Designing a nanobody against a DUF982 protein from Labrys

This site poses a problem of mixed chemistry: its largely helical surface sets leucine, isoleucine and methionine beside acidic and basic side chains. A binder has to cover the greasy patches without burying charges that lack a partner. The target is a DUF982 domain-containing protein from Labrys, possibly just one domain of it, and the binder is a 117-residue nanobody. All structures and binding outcomes here are computational predictions, and none comes from an assay.

Target: MSTIPFHHPVSFRLGKGRVVVVRSVQEALDFLDNRWPEVGDDLYIAARSACLEALMDPGKAKAARYAFIDALGEAGLEPAFEFGFMAAMANSSRHRMSS

Starting nanobody: QVQLQESGGGLVQAGGSLRLSCAASGSYDDIDMYGWYRQAPGKQRELVAVIMDERTRYADSVKGRFTISRDNAKNTVYLQMDSLRPEDTAVYYCNALDLRGPIRDYWGQGTQVTVSS

Modelled complex:
């Protein structure tokens, strides 16, 4: 399948200070399918379906990105904030929007 | 709710063909999307093919060899698997998504496909 990039990557903390960066619909689906801590919750299912819809319609990649972010919140895997050094810093951080 | 029943798996020699079927039954409105996944022992589950309406997408490893299709009258989805290779050996799972109202995600029990060299 052709890669369907997110318009902005999704970064989130996994474990102690480790930041994961997800850059595409396909990478989000791989994480949802194989690395998700607690499958079966409502936002997890919504994120998986939104990512699958975006495979069929790349114009839905933005909606899939937001659904993936919502599922991260449900799972306690909060996105790293683009505004906060502390949230994004563990590995190689981007200080693009620190305030 | 929805039950998915897979069939058509089995043992086949490399270069052979199999056709998997997944019949949906139970109380549901419409299934919006079907997918086939596979998982070989010790490996991660991977998406093989997905169909929504007339649109299909395939994993690069199966493109040109596998064909997903559906028969809406029978609520059945198929995976035609041609030019099979030993690396296609896996349990194949049918997946269905009902996108109306609360999103519902249904899985079959899986069917074994074994491709001998």
């Amino acid at each position: 399948m052709s890669t369907i990039p997110f318009h902005h990557p999704v970064s989130f903390r996994l474990g102690k200070g480790r930041v994961v960066v997800v850059r595409s619909v396909q990478e989000a689906l791989d994480f949802l399918d194989n690395r998700w801590p607690e499958v079966g919750d409502d936002l997890y299912i919504a994120a998986r379906s939104a990512c699958l819809e975006a495979l069929m319609d790349p114009g839905k990649a933005k909606a899939a990105r937001y659904a993936f972010i919502d599922a991260l919140g449900e799972a306690g895997l909060e996105p790293a904030f683009e505004f906060g050094f502390m949230a994004a810093m563990a590995n190689s951080s981007r200080h693009r929007m620190s305030s | 709710q929805v039950q998915l029943q897979e069939s058509g798996g089995g043992l086949v020699q490399a270069g052979g063909s199999l056709r998997l079927s997944c019949a949906a039954s139970g109380s549901y409105d419409d299934i919006d999307m079907y997918g086939w996944y596979r998982q070989a022992p010790g490996k991660q589950r991977e998406l093989v093919a997905v169909i929504m309406d007339e649109r299909t997408r395939y994993a690069d490893s199966v493109k040109g060899r596998f064909t997903i299709s559906r028969d809406n009258a029978k609520n059945t989805v198929y995976l035609q698997m041609d030019s099979l290779r030993p690396e296609d050996t896996a349990v194949y799972y049918c997946n269905a998504l009902d996108l109306r109202g609360p999103i519902r995600d249904y899985w079959g029990q899986g069917t074994q496909v074994t491709v001998s060299s």

Numbering runs sequentially along each chain, without an antibody scheme. Initially, the nanobody's CDR2 lay against target Met56, CDR3 ran along target Ile45, Ala46 and Ser49, and binder Tyr37, Asn95 and Asp105 made polar contacts with target Arg48. Substitutions are always in the nanobody, and each design was compared with its parent, the best design up to that point.

The first design combined Arg57→Tyr in CDR2 with Ile103→Leu in CDR3, and predicted affinity increased greatly. Arg57 had hydrogen-bonded to the backbone of target Leu55 and touched target Met56, whereas the tyrosine rested against Leu55. Leu103 kept target Ile45 and Ala46, exchanging Ser49 for Asp42. Elsewhere, contacts with target Met1 were lost and binder Arg55 gained a salt bridge to target Asp57. Better nonpolar fit may explain the gain, though neither substitution was isolated. This became the parent.

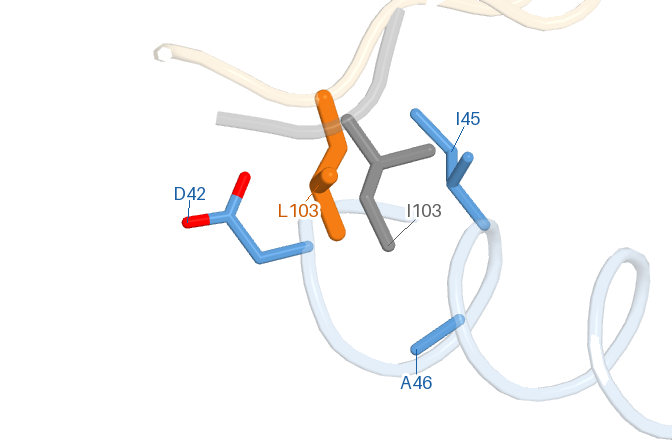
Ile103→Leu beside target Asp42, Ile45 and Ala46, with the old binder laid onto the new pose, the old side chain gray, the new one orange and target residues blue. Dashes in these pictures mark polar contacts in a single prediction; the text follows the consensus of the predictions, so the two can differ.

Met33→Leu in CDR1, with Leu97→Ser and Asp105→Glu in CDR3, was predicted to be strongly deleterious and was dropped. No reliable binding pose emerged. In the parent, Met33 touched target Leu52, Leu97 touched target Ser49, and Asp105 paired with target Arg48. Removing nonpolar bulk or lengthening that acid could each have disturbed the fit.

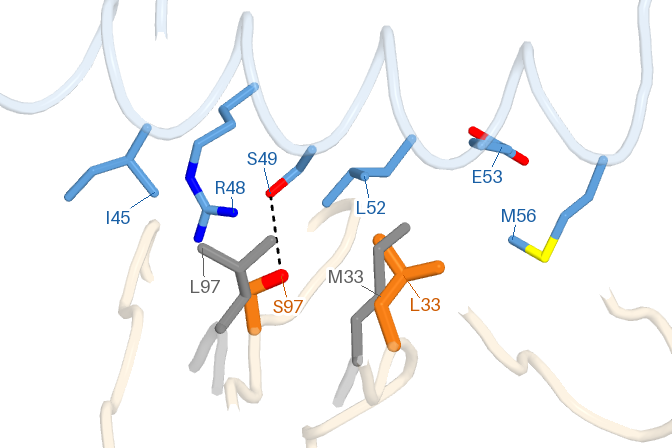
Met33→Leu and Leu97→Ser near target Arg48, Ser49 and Leu52.

With Thr56→Ile in CDR2 and Leu97→Asp and Arg104→Trp in CDR3, predicted binding was much weaker, and the parent stayed. Again the complex could not be modelled with confidence. Thr56 and Arg104 had only grazed the target, so replacing the leucine against target Ser49 with a charge is the likeliest suspect.

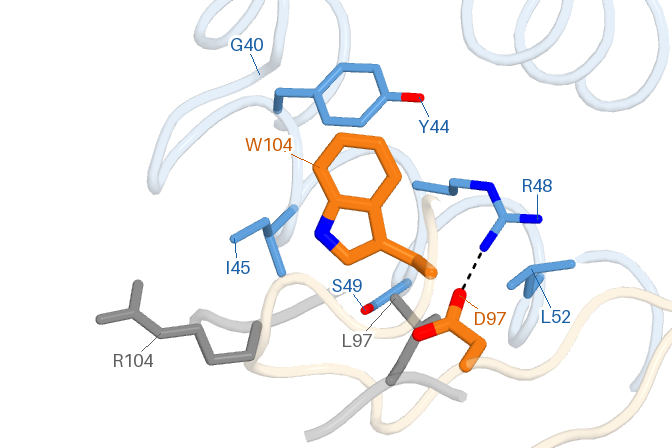
Leu97→Asp and Arg104→Trp near target Ile45, Arg48 and Ser49.

Asp29→Ser and Asp30→Ser in CDR1, together with Met52→Lys in CDR2, were predicted to stabilize the complex, and all were carried forward. Lys52 retained the methionine's packing against target Glu53 and Met56 and added a salt bridge to Glu53. The CDR1 positions had no persistent contact before or after, although shedding negative charge near an acidic surface might have helped.

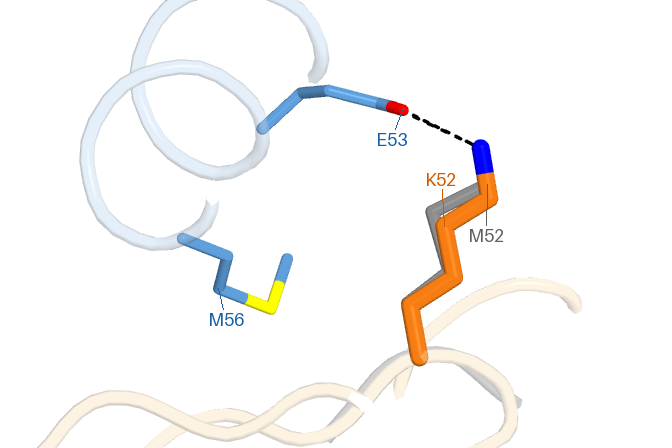
Met52→Lys beside target Glu53 and Met56.

The combination of Met33→Leu, Val50→Pro in CDR2 and Arg104→Lys was predicted to be neutral and was not kept. Leu33 held on to target Leu52, trading Glu53 and Met56 for Ser49. Proline covered target Leu52 and Met56 as valine had, and position 104 still only brushed target Ile45.

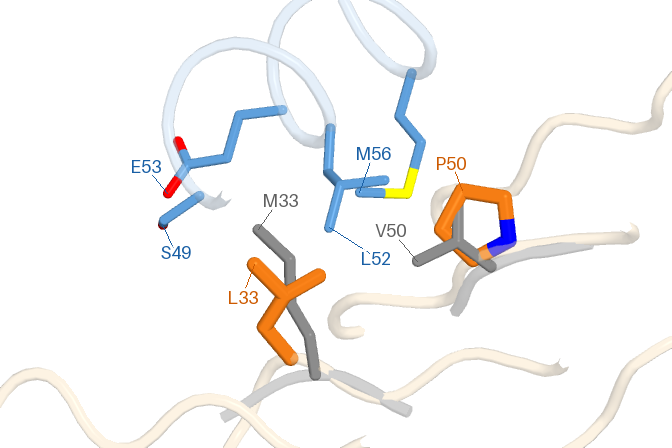
Met33→Leu and Val50→Pro near target Ser49, Leu52, Glu53 and Met56.

Glu54→Gly in CDR2 and Pro102→Arg in CDR3 left predicted affinity essentially unchanged, so the parent remained. Neither original residue engaged the target steadily, nor did the glycine, and the arginine came only marginally into contact with target Asp42.

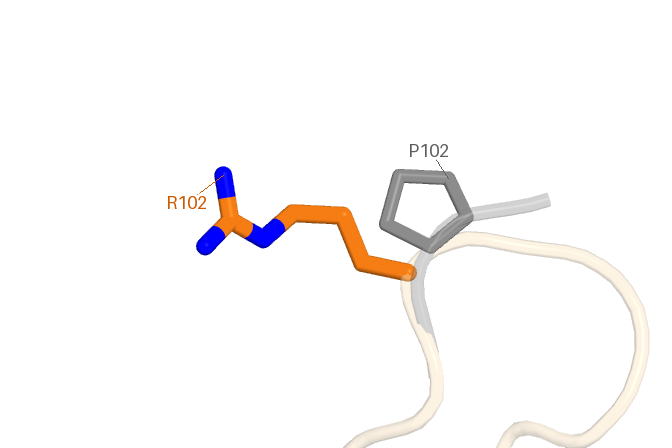
Pro102→Arg, with no target residue close enough to be drawn.

A design carrying Lys52→Arg, Asn95→Glu in CDR3 and Arg104→Ser was predicted to bind far more weakly and was discarded. Arg52 kept the salt bridge to target Glu53, Ser104 lost its slight touch on the target, and Glu95 replaced asparagine's hydrogen bond to target Arg48 with a salt bridge. However, binder Tyr37 lost target Asp33, and binder Leu103 lost target Asp42. A longer, charged residue at 95 may have disrupted its neighbors at a cost the ion pair could not repay.

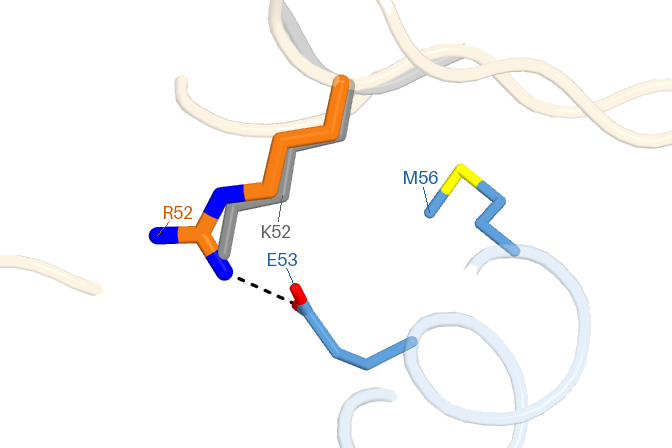
Lys52→Arg beside target Glu53 and Met56.

Predicted affinity decreased with Thr56→Ile, Tyr57→Arg and Leu103→Ala, which were not retained. Position 56 stayed peripheral. Arg57 reached target Met1 and hydrogen-bonded to the backbone of target Ser2 and Leu55, but Ala103 kept only target Ile45, losing Asp42 and Ala46. The extra polar contacts apparently could not offset losing the tyrosine ring, the leucine's bulk, or both.

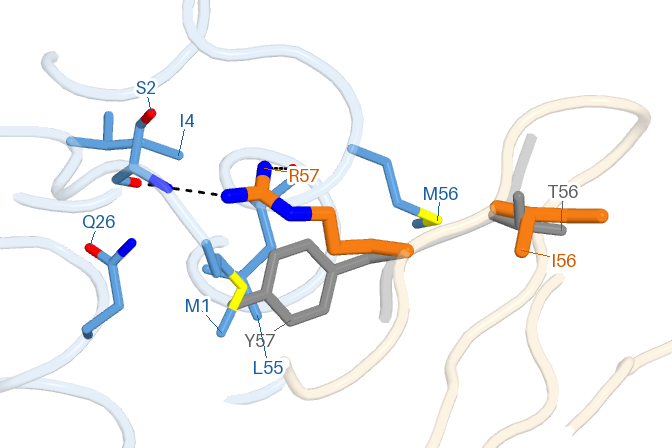
Tyr57→Arg and Thr56→Ile near target Met1, Ser2, Leu55 and Met56.

Lys52→Met with Arg104→Tyr was predicted to be neutral, leaving the parent in place. Methionine still lay against target Glu53 and Met56 without the salt bridge, and tyrosine skimmed target Ile45 as arginine had. This suggests that the Lys52 salt bridge was dispensable, and cautions against crediting it alone for the earlier gain.

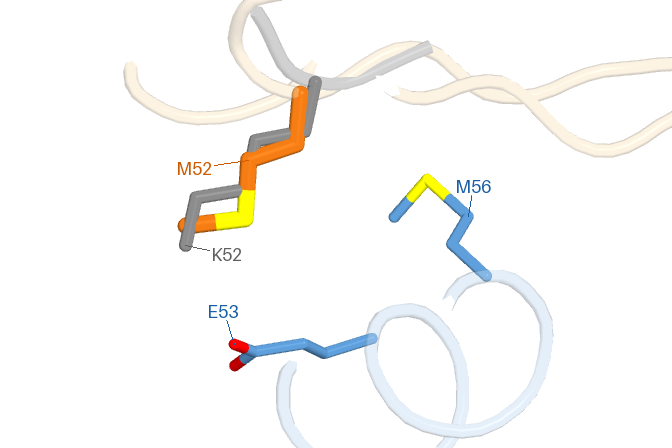
Lys52→Met beside target Glu53 and Met56.

Met33→Leu, joined by Leu97→Ile and Asp98→Gln in CDR3, was predicted to bind more tightly and became the parent. Leu33 kept target Leu52 but gave up Glu53 and Met56. Ile97 added packing against target Arg48 to the existing Ser49 contact, and Gln98 lightly touched target Ile45, where aspartate had made no steady contact. Since Leu33 had appeared in a neutral design, the branched isoleucine or the removal of an acid seems the likelier contributor.

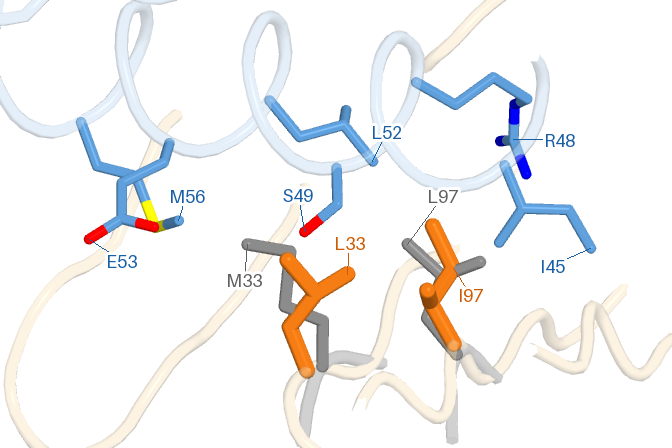
Met33→Leu and Leu97→Ile near target Arg48, Ser49 and Leu52.

Thr56→Phe, Asn95→Glu and Ile97→Lys were predicted to destabilize the complex severely, and the parent was retained. Phe56 remained marginal, and Glu95 again formed a salt bridge with target Arg48. Lys97 hydrogen-bonded to target Ser49 and touched Leu52, but put positive charge next to Arg48. Binder Val50, Leu99 and Leu103 all lost some packing, consistent with new charges unsettling the center of the interface.

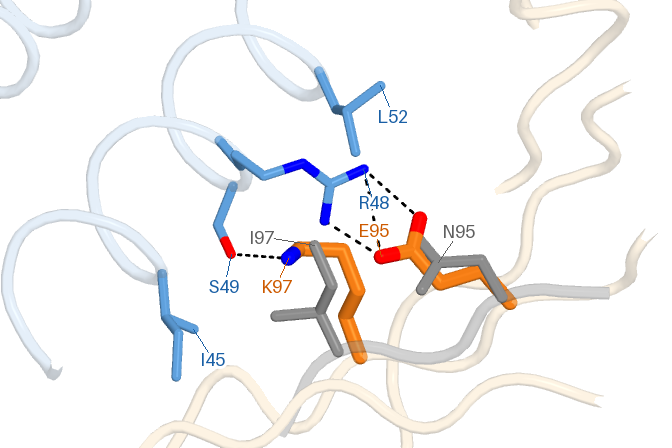
Ile97→Lys and Asn95→Glu near target Arg48, Ser49 and Leu52.

On this parent, Val50→Pro with Arg104→Lys made no appreciable difference to predicted binding and was set aside. Both substitutions preserved their old contacts, and binder Tyr57 picked up target Met56. Either compact nonpolar residue seemed adequate at 50.

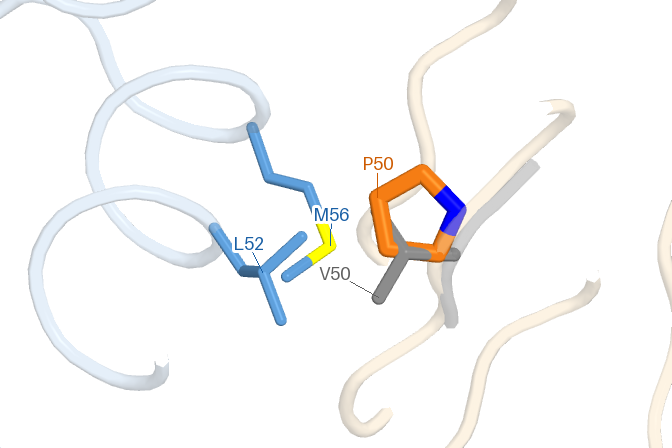
Val50→Pro against target Leu52 and Met56.

Pairing Asp32→Thr in CDR1 with Val50→Pro was predicted to be neutral, so neither was adopted. Position 32 had no lasting target contact, and proline again covered target Leu52 and Met56. Binder Arg45 lost its hydrogen bond to the backbone of target Asp33 at no evident cost.

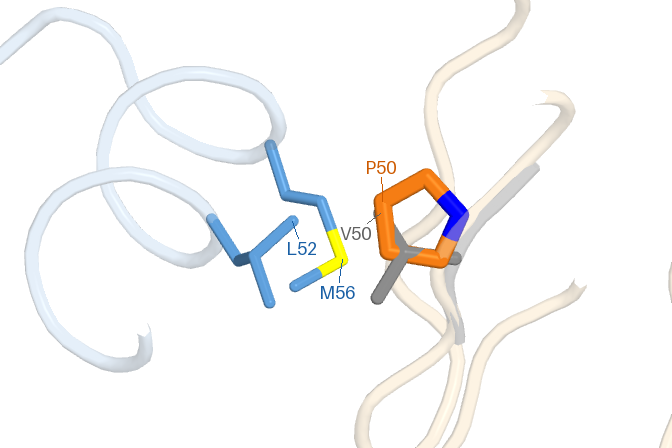
Val50→Pro beside target Leu52 and Met56.

Predicted affinity held level with Arg55→Ser in CDR2 and Leu99→Lys in CDR3, and the parent stood. Ser55 still touched target Met56, losing both the salt bridge to target Asp57 and the proximity to like-charged target Lys60. Lys99 exchanged packing on target Ser49 for a salt bridge to Glu53, while binder Lys52 came near target Lys60. These electrostatic changes may have cancelled, or each may have mattered little.

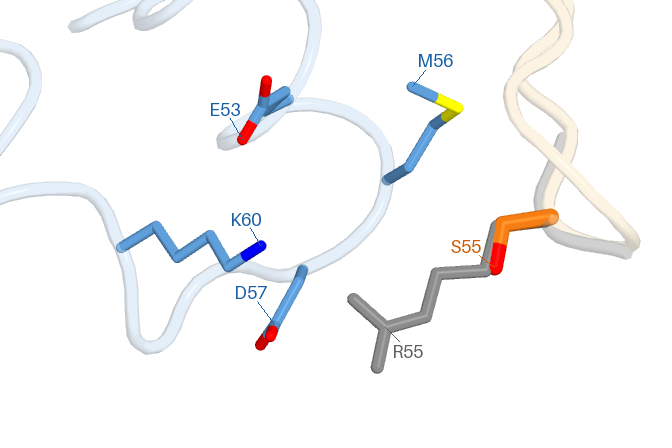
Arg55→Ser near target Met56, Asp57 and Lys60.

For Lys52→Met, Ile97→Leu and Leu103→Thr, predicted binding was far weaker, and the design was dropped. Met52 lost the salt bridge to target Glu53, while Leu97 kept isoleucine's contacts. Thr103 held target Ile45 but lost Asp42, and binder Tyr37 lost its hydrogen bond to target Asp33. Met52 and Leu97 had both been tolerated before, which points toward the smaller, more polar threonine.

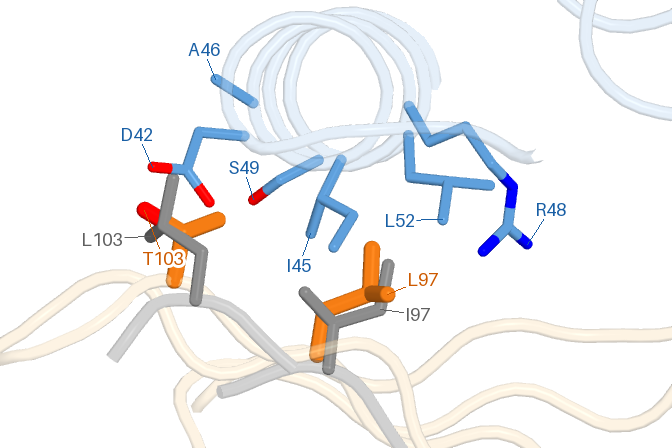
Ile97→Leu and Leu103→Thr near target Asp42, Ile45, Arg48 and Ser49.

Arg55→Gln, Asn95→Arg and Arg104→Gly were predicted to be highly deleterious and were not kept. Gln55 retained only target Met56, much as serine had, and Gly104 stayed peripheral. Arg95 gained a salt bridge to target Asp33 but pressed against target Arg48, replacing a hydrogen bond with likely repulsion. Binder Arg45 also lost its hydrogen bond to the Asp33 backbone. Position 95 is the probable cause, though glycine could have loosened the loop.

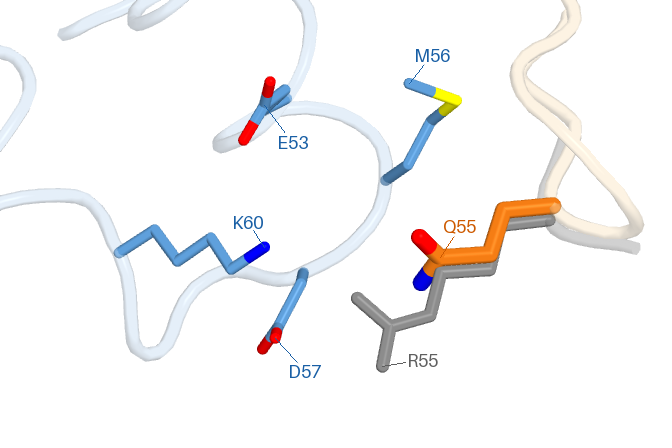
Arg55→Gln near target Met56, Asp57 and Lys60.

The best design overall carried Asp29→Ser, Asp30→Ser, Met33→Leu, Met52→Lys, Arg57→Tyr, Leu97→Ile, Asp98→Gln and Ile103→Leu. It was predicted to bind far more tightly than the starting nanobody, with a confidently modelled interface.

Final nanobody: QVQLQESGGGLVQAGGSLRLSCAASGSYSSIDLYGWYRQAPGKQRELVAVIKDERTYYADSVKGRFTISRDNAKNTVYLQMDSLRPEDTAVYYCNAIQLRGPLRDYWGQGTQVTVSS

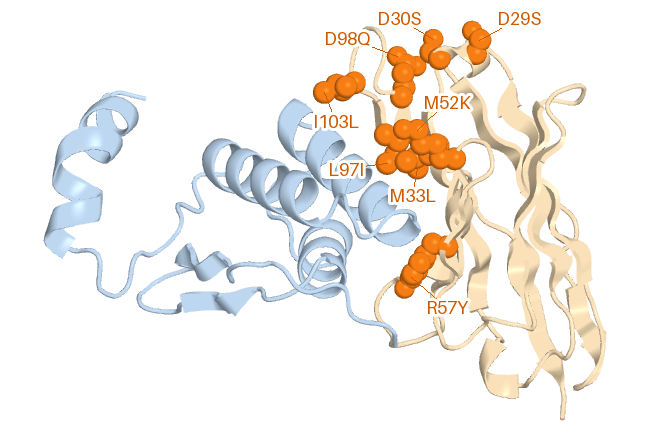
The whole final complex, with the target pale blue, the binder pale orange and side chains that differ from the start as orange spheres.

Because substitutions always came in groups, what this target wants is inferred from recurring patterns. Around target Arg48, the predictions favor neutral Asn95 and an aliphatic residue at binder position 97, isoleucine or leucine, with Tyr37 and Asp105 supplying further polar contacts. They favor leucine at 103 against target Asp42 and Ile45, and tyrosine at 57 against target Leu55. Target Leu52 and Met56 appear well served by nonpolar residues at binder positions 33 and 50, with lysine or methionine at 52. Binder positions 54, 55, 99, 102 and 104 tolerated some change. The predictions argue against either charge at 95, polar or charged residues at 97, and small residues at 103. A new salt bridge was no guarantee of stronger predicted binding, particularly when neighboring packing was lost.